Target: DUF2004 domain-containing protein from Dactylosporangium

Target sequence: MTSNVWETTIECAGRTVAVDLWFNDAPPDAAAQDRVARFTADADEFDRAARRAIREDPVLGEYLEHHVDDLGEEPSDEETFLRRLHLVRIGLYPGEPDRCACFDYTTGRDVTDCLVAVRFDARGAVTGLAMES

Starting minibinder sequence: PRRPYKTEAAAEARAAEVSAEIRRDPGAKVWGPYIREDRDDDGRIVYRVTLLIQYENHLLVLPI

Backbone model:
């Protein structure tokens, strides 16, 4: 277990969400603290932005078509997938302004595996989206 | 649910009061209050306060 990963939880979208904070070898400065505060205290805002990015991703339909088995026996239409999708973890990397937050989503009730990851920069813009298989 | 404050001054005063209480614990470091403007169910402007409190390598995110 690394000593540079801090853990906490927050309430977001009516759920308890795990938060992992990854600091480099230096103590967090004021800017890093502000980033942590922003993505935790305003997590509902970023959850909405992440969900909008997922819904608007041009490859979502192709992803669902090729990953029906990963979703079990249920239909893989976009609305059903998006309704089941929920935030399970936020990874914070406050020393990395270009990739300082990662919001991880799954569709399972007890599944800990991430299916969709949305990355944010320090300005709060979505900078990346990954759909896992 | 998070506790709303009707004015920024009330939010700041409450944040200062709770921060001072927490700082009595020598193991606690308050990263300072995070105060943000929001809207209640009636659309009125309110203020919400979150404290981030460090205990060694553990962080508590506390809405107050």
């Amino acid at each position: 277990m690394t000593s540079n990963v801090w853990e906490t939880t927050i309430e977001c979208a009516g759920r308890t969400v795990a938060v992992d904070l990854w600091f480099n070898d230096a103590p967090p400065d004021a800017a890093a603290q502000d980033r942590v505060a922003r993505f935790t205290a305003d997590a509902d805002e970023f959850d909405r932005a992440a969900r909008r990015a997922i819904r608007e991703d041009p490859v979502l339909g192709e992803y669902l078509e090729h990953h029906v088995d990963d979703l079990g026996e249920e239909p893989s239409d976009e609305e059903t997938f998006l309704r089941r999708l929920h935030l399970v973890r936020i990874g914070l990397y406050p020393g990395e302004p270009d990739r300082c937050a990662c919001f991880d989503y799954t569709t399972g009730r007890d599944v800990t595996d991430c299916l969709v990851a949305v990355r944010f920069d320090a300005r709060g813009a979505v900078t990346g989206l990954a759909m896992e298989s | 649910p998070r506790r709303p404050y009707k004015t920024e001054a009330a939010a700041e005063a409450r944040a200062a009061e709770v921060s001072a209480e927490i700082r009595r614990d020598p193991g606690a470091k308050v990263w300072g209050p995070y105060i943000r403007e929001d809207r209640d169910d009636d659309g009125r402007i309110v203020y919400r306060v979150t404290l981030l409190i460090q205990y060694e390598n553990h962080l508590l995110v506390l809405p107050i």

All structures and binding effects described here were computed, not measured.

## Step 1: Arg36Met

The binder with Arg36Met was predicted to bind more weakly than the starting design, and the mutation was dropped. Arg36, on the binder's first strand, had formed a salt bridge with target Asp42 and both packed against Ala41 and hydrogen-bonded to its backbone. Methionine can make neither polar interaction, which may explain the loss, though the variant could not be placed reliably on the target.

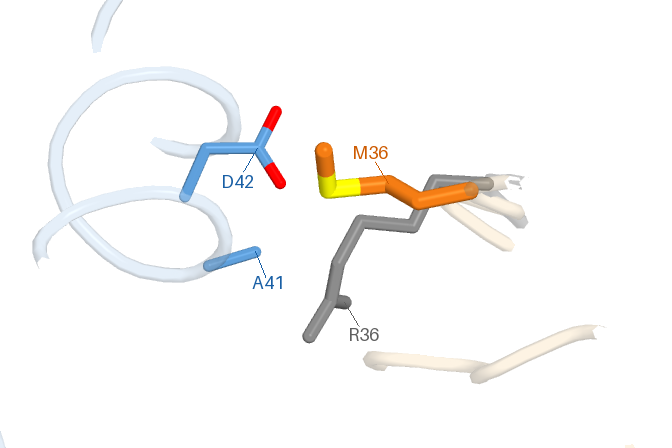
Arg36Met overlaid on the earlier pose near target Ala41 and Asp42, with the old side chain gray, the new one orange and target residues blue. Dashes in these pictures mark polar contacts in a single prediction; only those that persist from model to model count as bonds in the text.

## Step 2: Asn57Phe

With Asn57Phe, the binder was expected to bind far less tightly, so the starting design stayed. Asn57 sat in a binder loop against target Trp6. An aromatic partner for tryptophan is chemically plausible, but no dependable binding pose emerged. The loop may accommodate a small polar residue better than a bulky hydrophobic one.

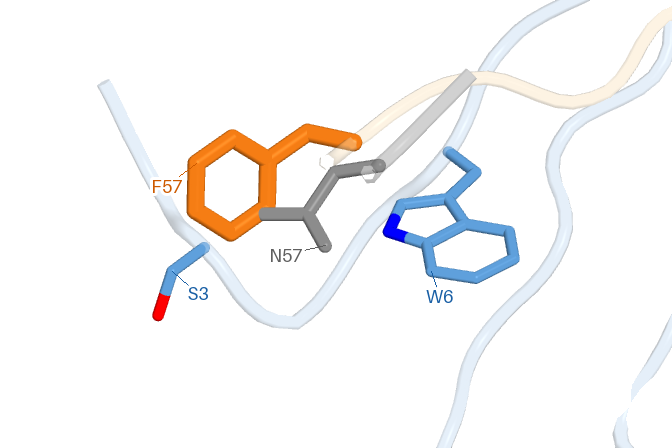
Asn57Phe with target Ser3 and Trp6.

## Step 3: Thr50Val and Asn57Ile

Taken together, Thr50Val and Asn57Ile appeared to strongly disfavor predicted binding, and neither was kept. Thr50, on the binder's second strand, had rested against target Ala41, and valine kept its shape while removing its hydroxyl. Isoleucine put another hydrophobic side chain in the loop by target Trp6. The pose was again uncertain, and although the result echoed step 2, either mutation could have been responsible.

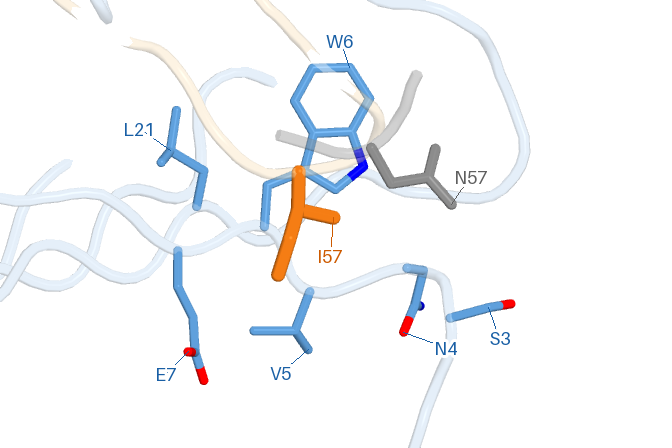
Asn57Ile overlaid on the earlier pose, with target residues including Val5, Trp6 and Glu7.

## Step 4: Gly32Lys

Gly32Lys greatly improved predicted binding, and the variant became the best design so far. The binder's loop glycine had made no steady target contact, and lysine only grazed Gln33.

The larger changes lay elsewhere. Binder Arg2 gained a salt bridge to target Asp42, and binder Tyr34 and Arg36 now packed against that aspartate, while binder Trp31 and Asn57 lost contact with target Trp6. Replacing a flexible glycine may have steadied the loop and settled the neighboring strand against the target's helical surface.

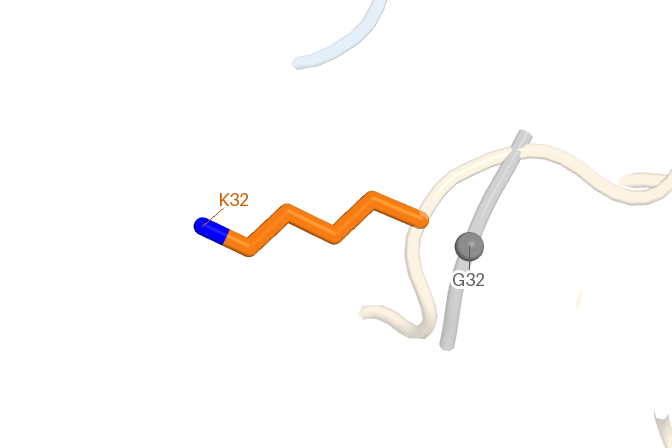
Gly32Lys, with no target residue close enough to be drawn.

## Step 5: Tyr34Glu and Val61Gly

When Tyr34Glu and Val61Gly were made, the binder was predicted to bind far worse than the best design so far, and both were discarded. Binder Tyr34 had lain across target Ala37, Arg38, Ala41 and Asp42, hydrogen-bonding to the last. Val61, on the binder's third strand, had packed against target Ile10 and Thr40.

Glutamate likely brought negative charge near Asp42, while glycine removed a side chain and is a poor strand former. Either could have hurt, and no reliable pose was available to distinguish them.

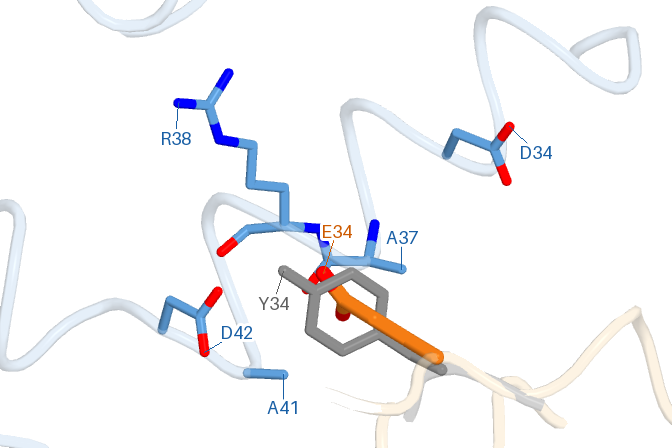
Tyr34Glu overlaid on the earlier pose, with target Asp34, Ala37, Arg38, Ala41 and Asp42.

## Step 6: Lys29Val and Leu59Phe

The binder with Lys29Val and Leu59Phe was a stronger predicted hit and became the best design so far. Binder loop position 29 had no steady target contact before or after. On the third strand, Leu59 had offered a backbone hydrogen bond to target Thr8. Phenylalanine kept that bond and added packing against Trp6, Glu7, Thr8 and Leu21, although binder Arg2 lost its salt bridge to Asp42.

A broad ring covering the target's strand residues was the likelier source of the gain, but the mutations were not tested separately.

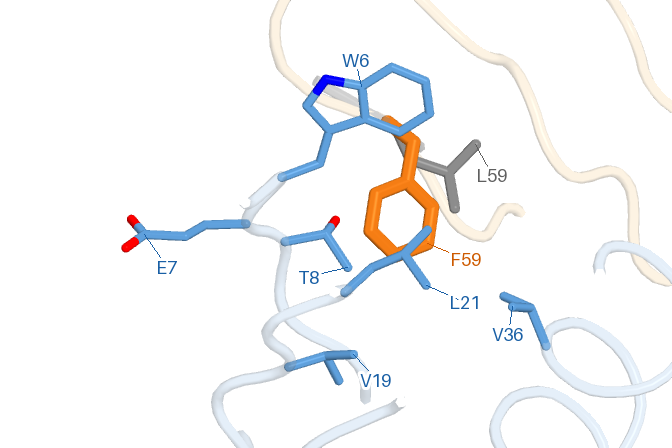
Leu59Phe among target Trp6, Glu7, Thr8, Val19, Leu21 and Val36.

## Step 7: Asp41Glu and Leu60Glu

With Asp41Glu and Leu60Glu, the binder was expected to bind more tightly, and both were carried forward into a new best design so far. Binder loop position 41 made no steady target contact with either acid. Position 60, on the third strand, only brushed target Thr8 as leucine or glutamate. The contacts did not explain the gain, and neither mutation could be credited alone.

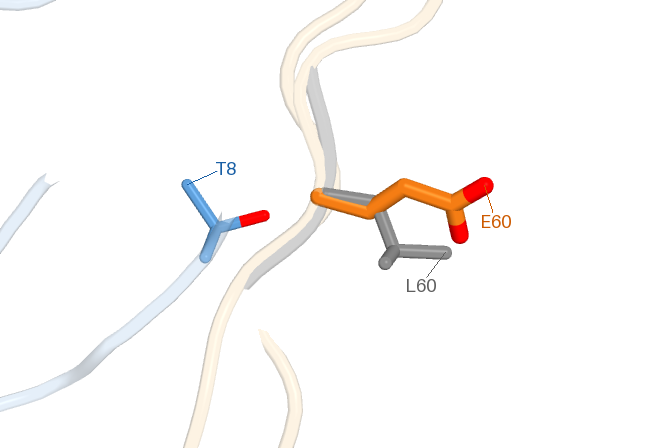
Leu60Glu beside target Thr8.

## Step 8: Glu8Tyr and Lys32Pro

As a pair, Glu8Tyr and Lys32Pro appeared roughly neutral for predicted binding and were not adopted. Position 8, in the binder's helix, had no steady target contact with either side chain. Proline at binder position 32 grazed target Gln33 as lysine had, suggesting that the lysine's charge mattered little.

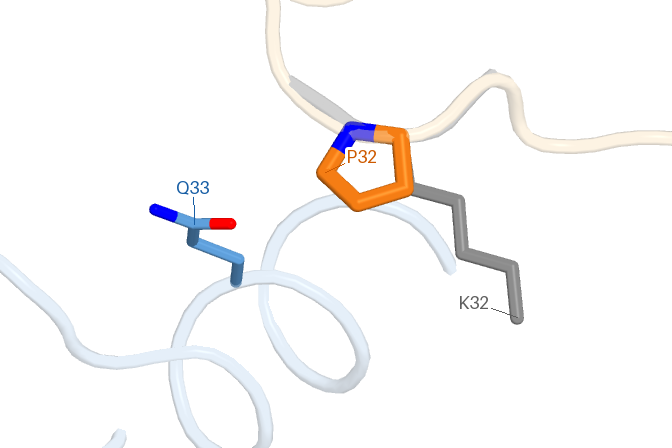
Lys32Pro beside target Gln33.

## Step 9: Lys32Pro and Ile45Thr

Lys32Pro combined with Ile45Thr left predicted binding about where it was, and the best design so far stood. Proline again made only glancing contact with target Gln33. Position 45, on the binder's second strand, did not steadily engage the target as isoleucine or threonine, so the added polarity had no evident partner there.

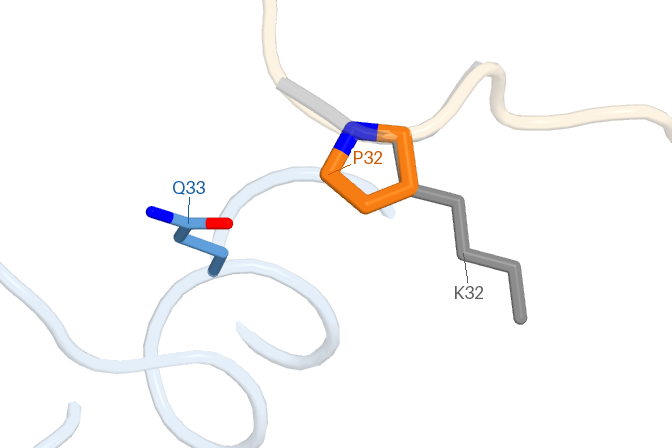
Lys32Pro, from the variant also carrying Ile45Thr, near target Gln33.

## Step 10: Glu60Ala

When Glu60Ala was made, the binder was predicted to bind about equally well, and glutamate was retained. Both binder side chains only skimmed target Thr8. Since removing the carboxylate cost nothing evident, the gain in step 7 probably did not depend on a negative charge here.

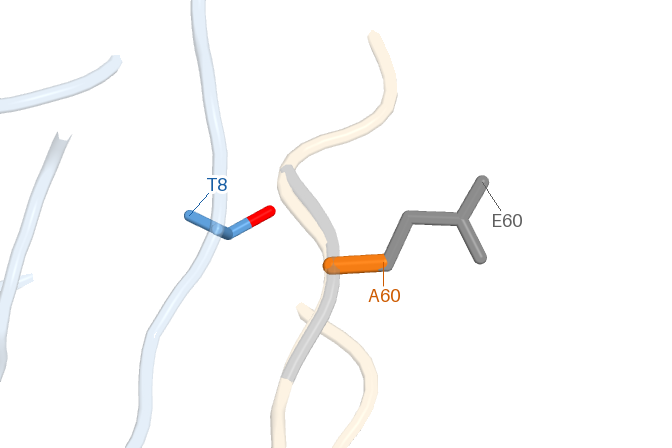
Glu60Ala beside target Thr8.

## Step 11: Tyr34Asp

The binder with Tyr34Asp was a far weaker predicted hit than the best design so far and was set aside. Aspartate still reached target Ala37, but lost the tyrosine's packing against Arg38, Ala41 and Asp42 and its hydrogen bond to Asp42. A new backbone hydrogen bond from binder Glu56 to target Trp6 did not compensate. The short acid probably covered too little of the helical surface and may also have repelled Asp42.

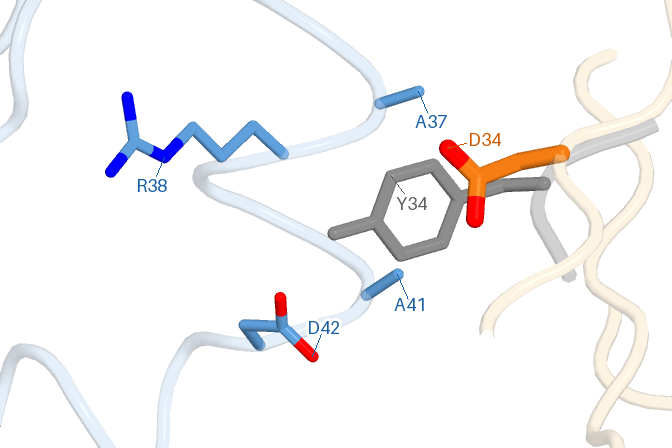
Tyr34Asp facing target Ala37, Arg38, Ala41 and Asp42.

## Step 12: Gly27Glu and Lys32Pro

With Gly27Glu and Lys32Pro, the binder was expected to bind about as tightly as before, and neither was kept. Binder loop position 27 formed no steady target contact with either residue, and proline kept the marginal contact with target Gln33. Unlike step 4, replacing this loop glycine brought no evident benefit.

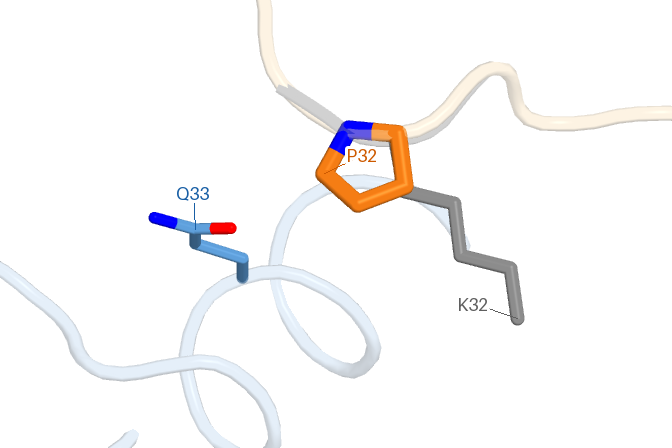
Lys32Pro, from the variant also carrying Gly27Glu, near target Gln33.

## Step 13: Tyr34Phe and Arg36Ile

Taken together, Tyr34Phe and Arg36Ile appeared to weaken predicted binding sharply, and both were dropped. The binder's Phe34 still packed against target Ala37, Arg38 and Ala41, but lost all contact with Asp42, including the hydrogen bond. Ile36 packed against Ala41 and Asp42 in place of the arginine's salt bridge.

The pair thus removed two polar partners of Asp42 while leaving hydrophobic surface beside its charge. This suggested that packing alone was insufficient here, though each mutation's share remained unknown.

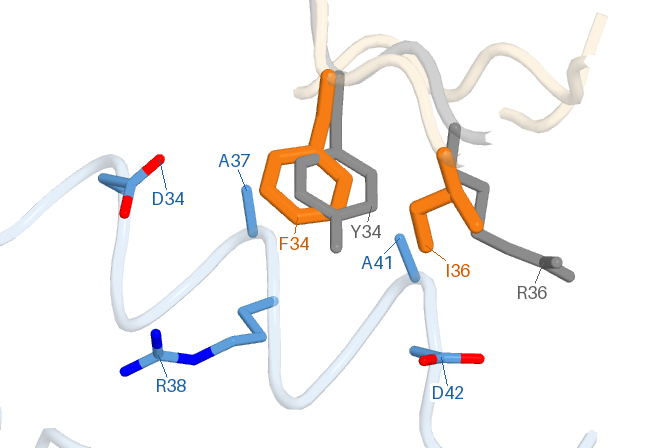
Tyr34Phe and Arg36Ile with target Asp34, Ala37, Arg38, Ala41 and Asp42.

## Step 14: Lys32Pro

Lys32Pro alone made little difference to predicted binding, so lysine stayed. Both binder residues met target Gln33 only lightly. That such different side chains performed alike supported the inference that step 4 owed more to removing glycine's flexibility than to any lysine interaction.

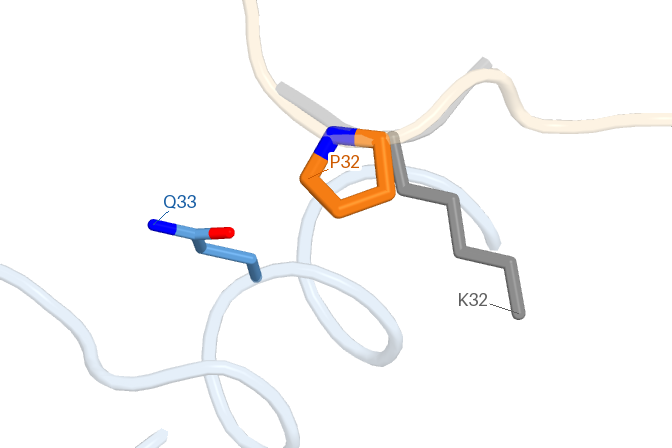
The single mutation Lys32Pro beside target Gln33.

## Step 15: Pro4Tyr and Phe59Leu

When Pro4Tyr and Phe59Leu were made, the binder was predicted to bind worse, and the best design so far remained. Binder loop position 4 had no steady target contact either way. Leu59 preserved the backbone hydrogen bond to target Thr8 but gave up the ring's packing against Trp6, Glu7, Thr8 and Leu21. Binder Arg48 gained a salt bridge to target Asp42 without offsetting the loss. This mirrored step 6 and again pointed to phenylalanine, although Pro4Tyr could have contributed.

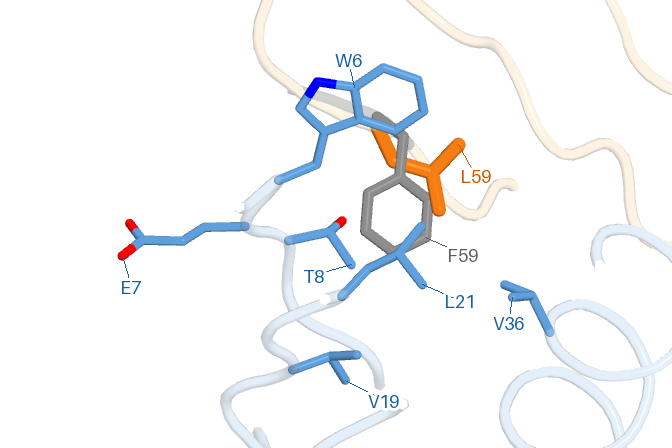
Phe59Leu among target Trp6, Glu7, Thr8, Val19, Leu21 and Val36.

## Step 16: Arg23Glu and Gly27Glu

The binder with Arg23Glu and Gly27Glu was predicted to be comparable to the best design so far and did not replace it. Neither position 23, in the binder's helix, nor loop position 27 steadily touched the target before or after, which probably explained why the shift toward negative charge was tolerated.

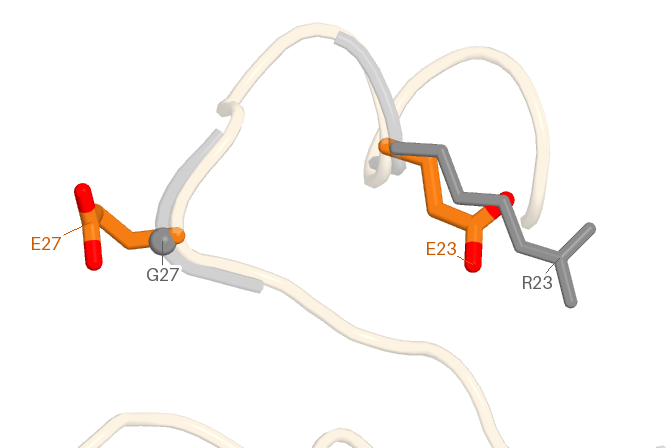
Arg23Glu and Gly27Glu, with no target residue close enough to be drawn.

## The final design

The overall best was the design from step 7, carrying Lys29Val, Gly32Lys, Asp41Glu, Leu59Phe and Leu60Glu. It was predicted to bind far better than the starting design, with a confidently modelled interface.

Final sequence: PRRPYKTEAAAEARAAEVSAEIRRDPGAVVWKPYIREDRDEDGRIVYRVTLLIQYENHFEVLPI

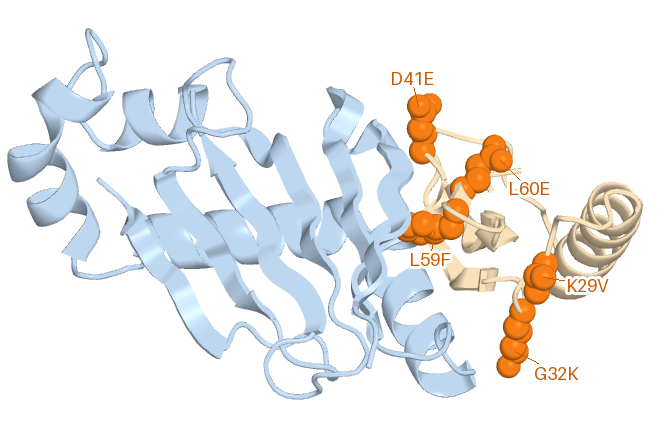
The final complex, with the target pale blue, the binder pale orange and the side chains that differ from the start shown as orange spheres.

## What this target wants from a binder

On the target's helical surface, the predictions favored packing combined with polar partners for Asp42. Binder Tyr34 supplied a ring over Ala37, Arg38 and Ala41 plus a hydrogen bond to Asp42, and binder Arg36 supplied a salt bridge. Variants with an acid or phenylalanine at 34, or a hydrophobic residue at 36, all fared worse, though some carried a second mutation.

Along the target's strands, the predictions favored an aromatic residue at binder position 59, covering Trp6, Glu7, Thr8 and Leu21 while its backbone bonded to Thr8. Binder Val61 packed against target Ile10 and Thr40, and Thr50 against Ala41, but neither was changed alone. Binder Trp31 (against target Pro28, Gln33 and Val36), Leu52 (Val36 and Ala37) and Gln54 (Trp6) completed the interface and were never varied.

In the binder's loops, the predictions favored lysine or proline over glycine at position 32, and avoiding bulky hydrophobic residues at position 57.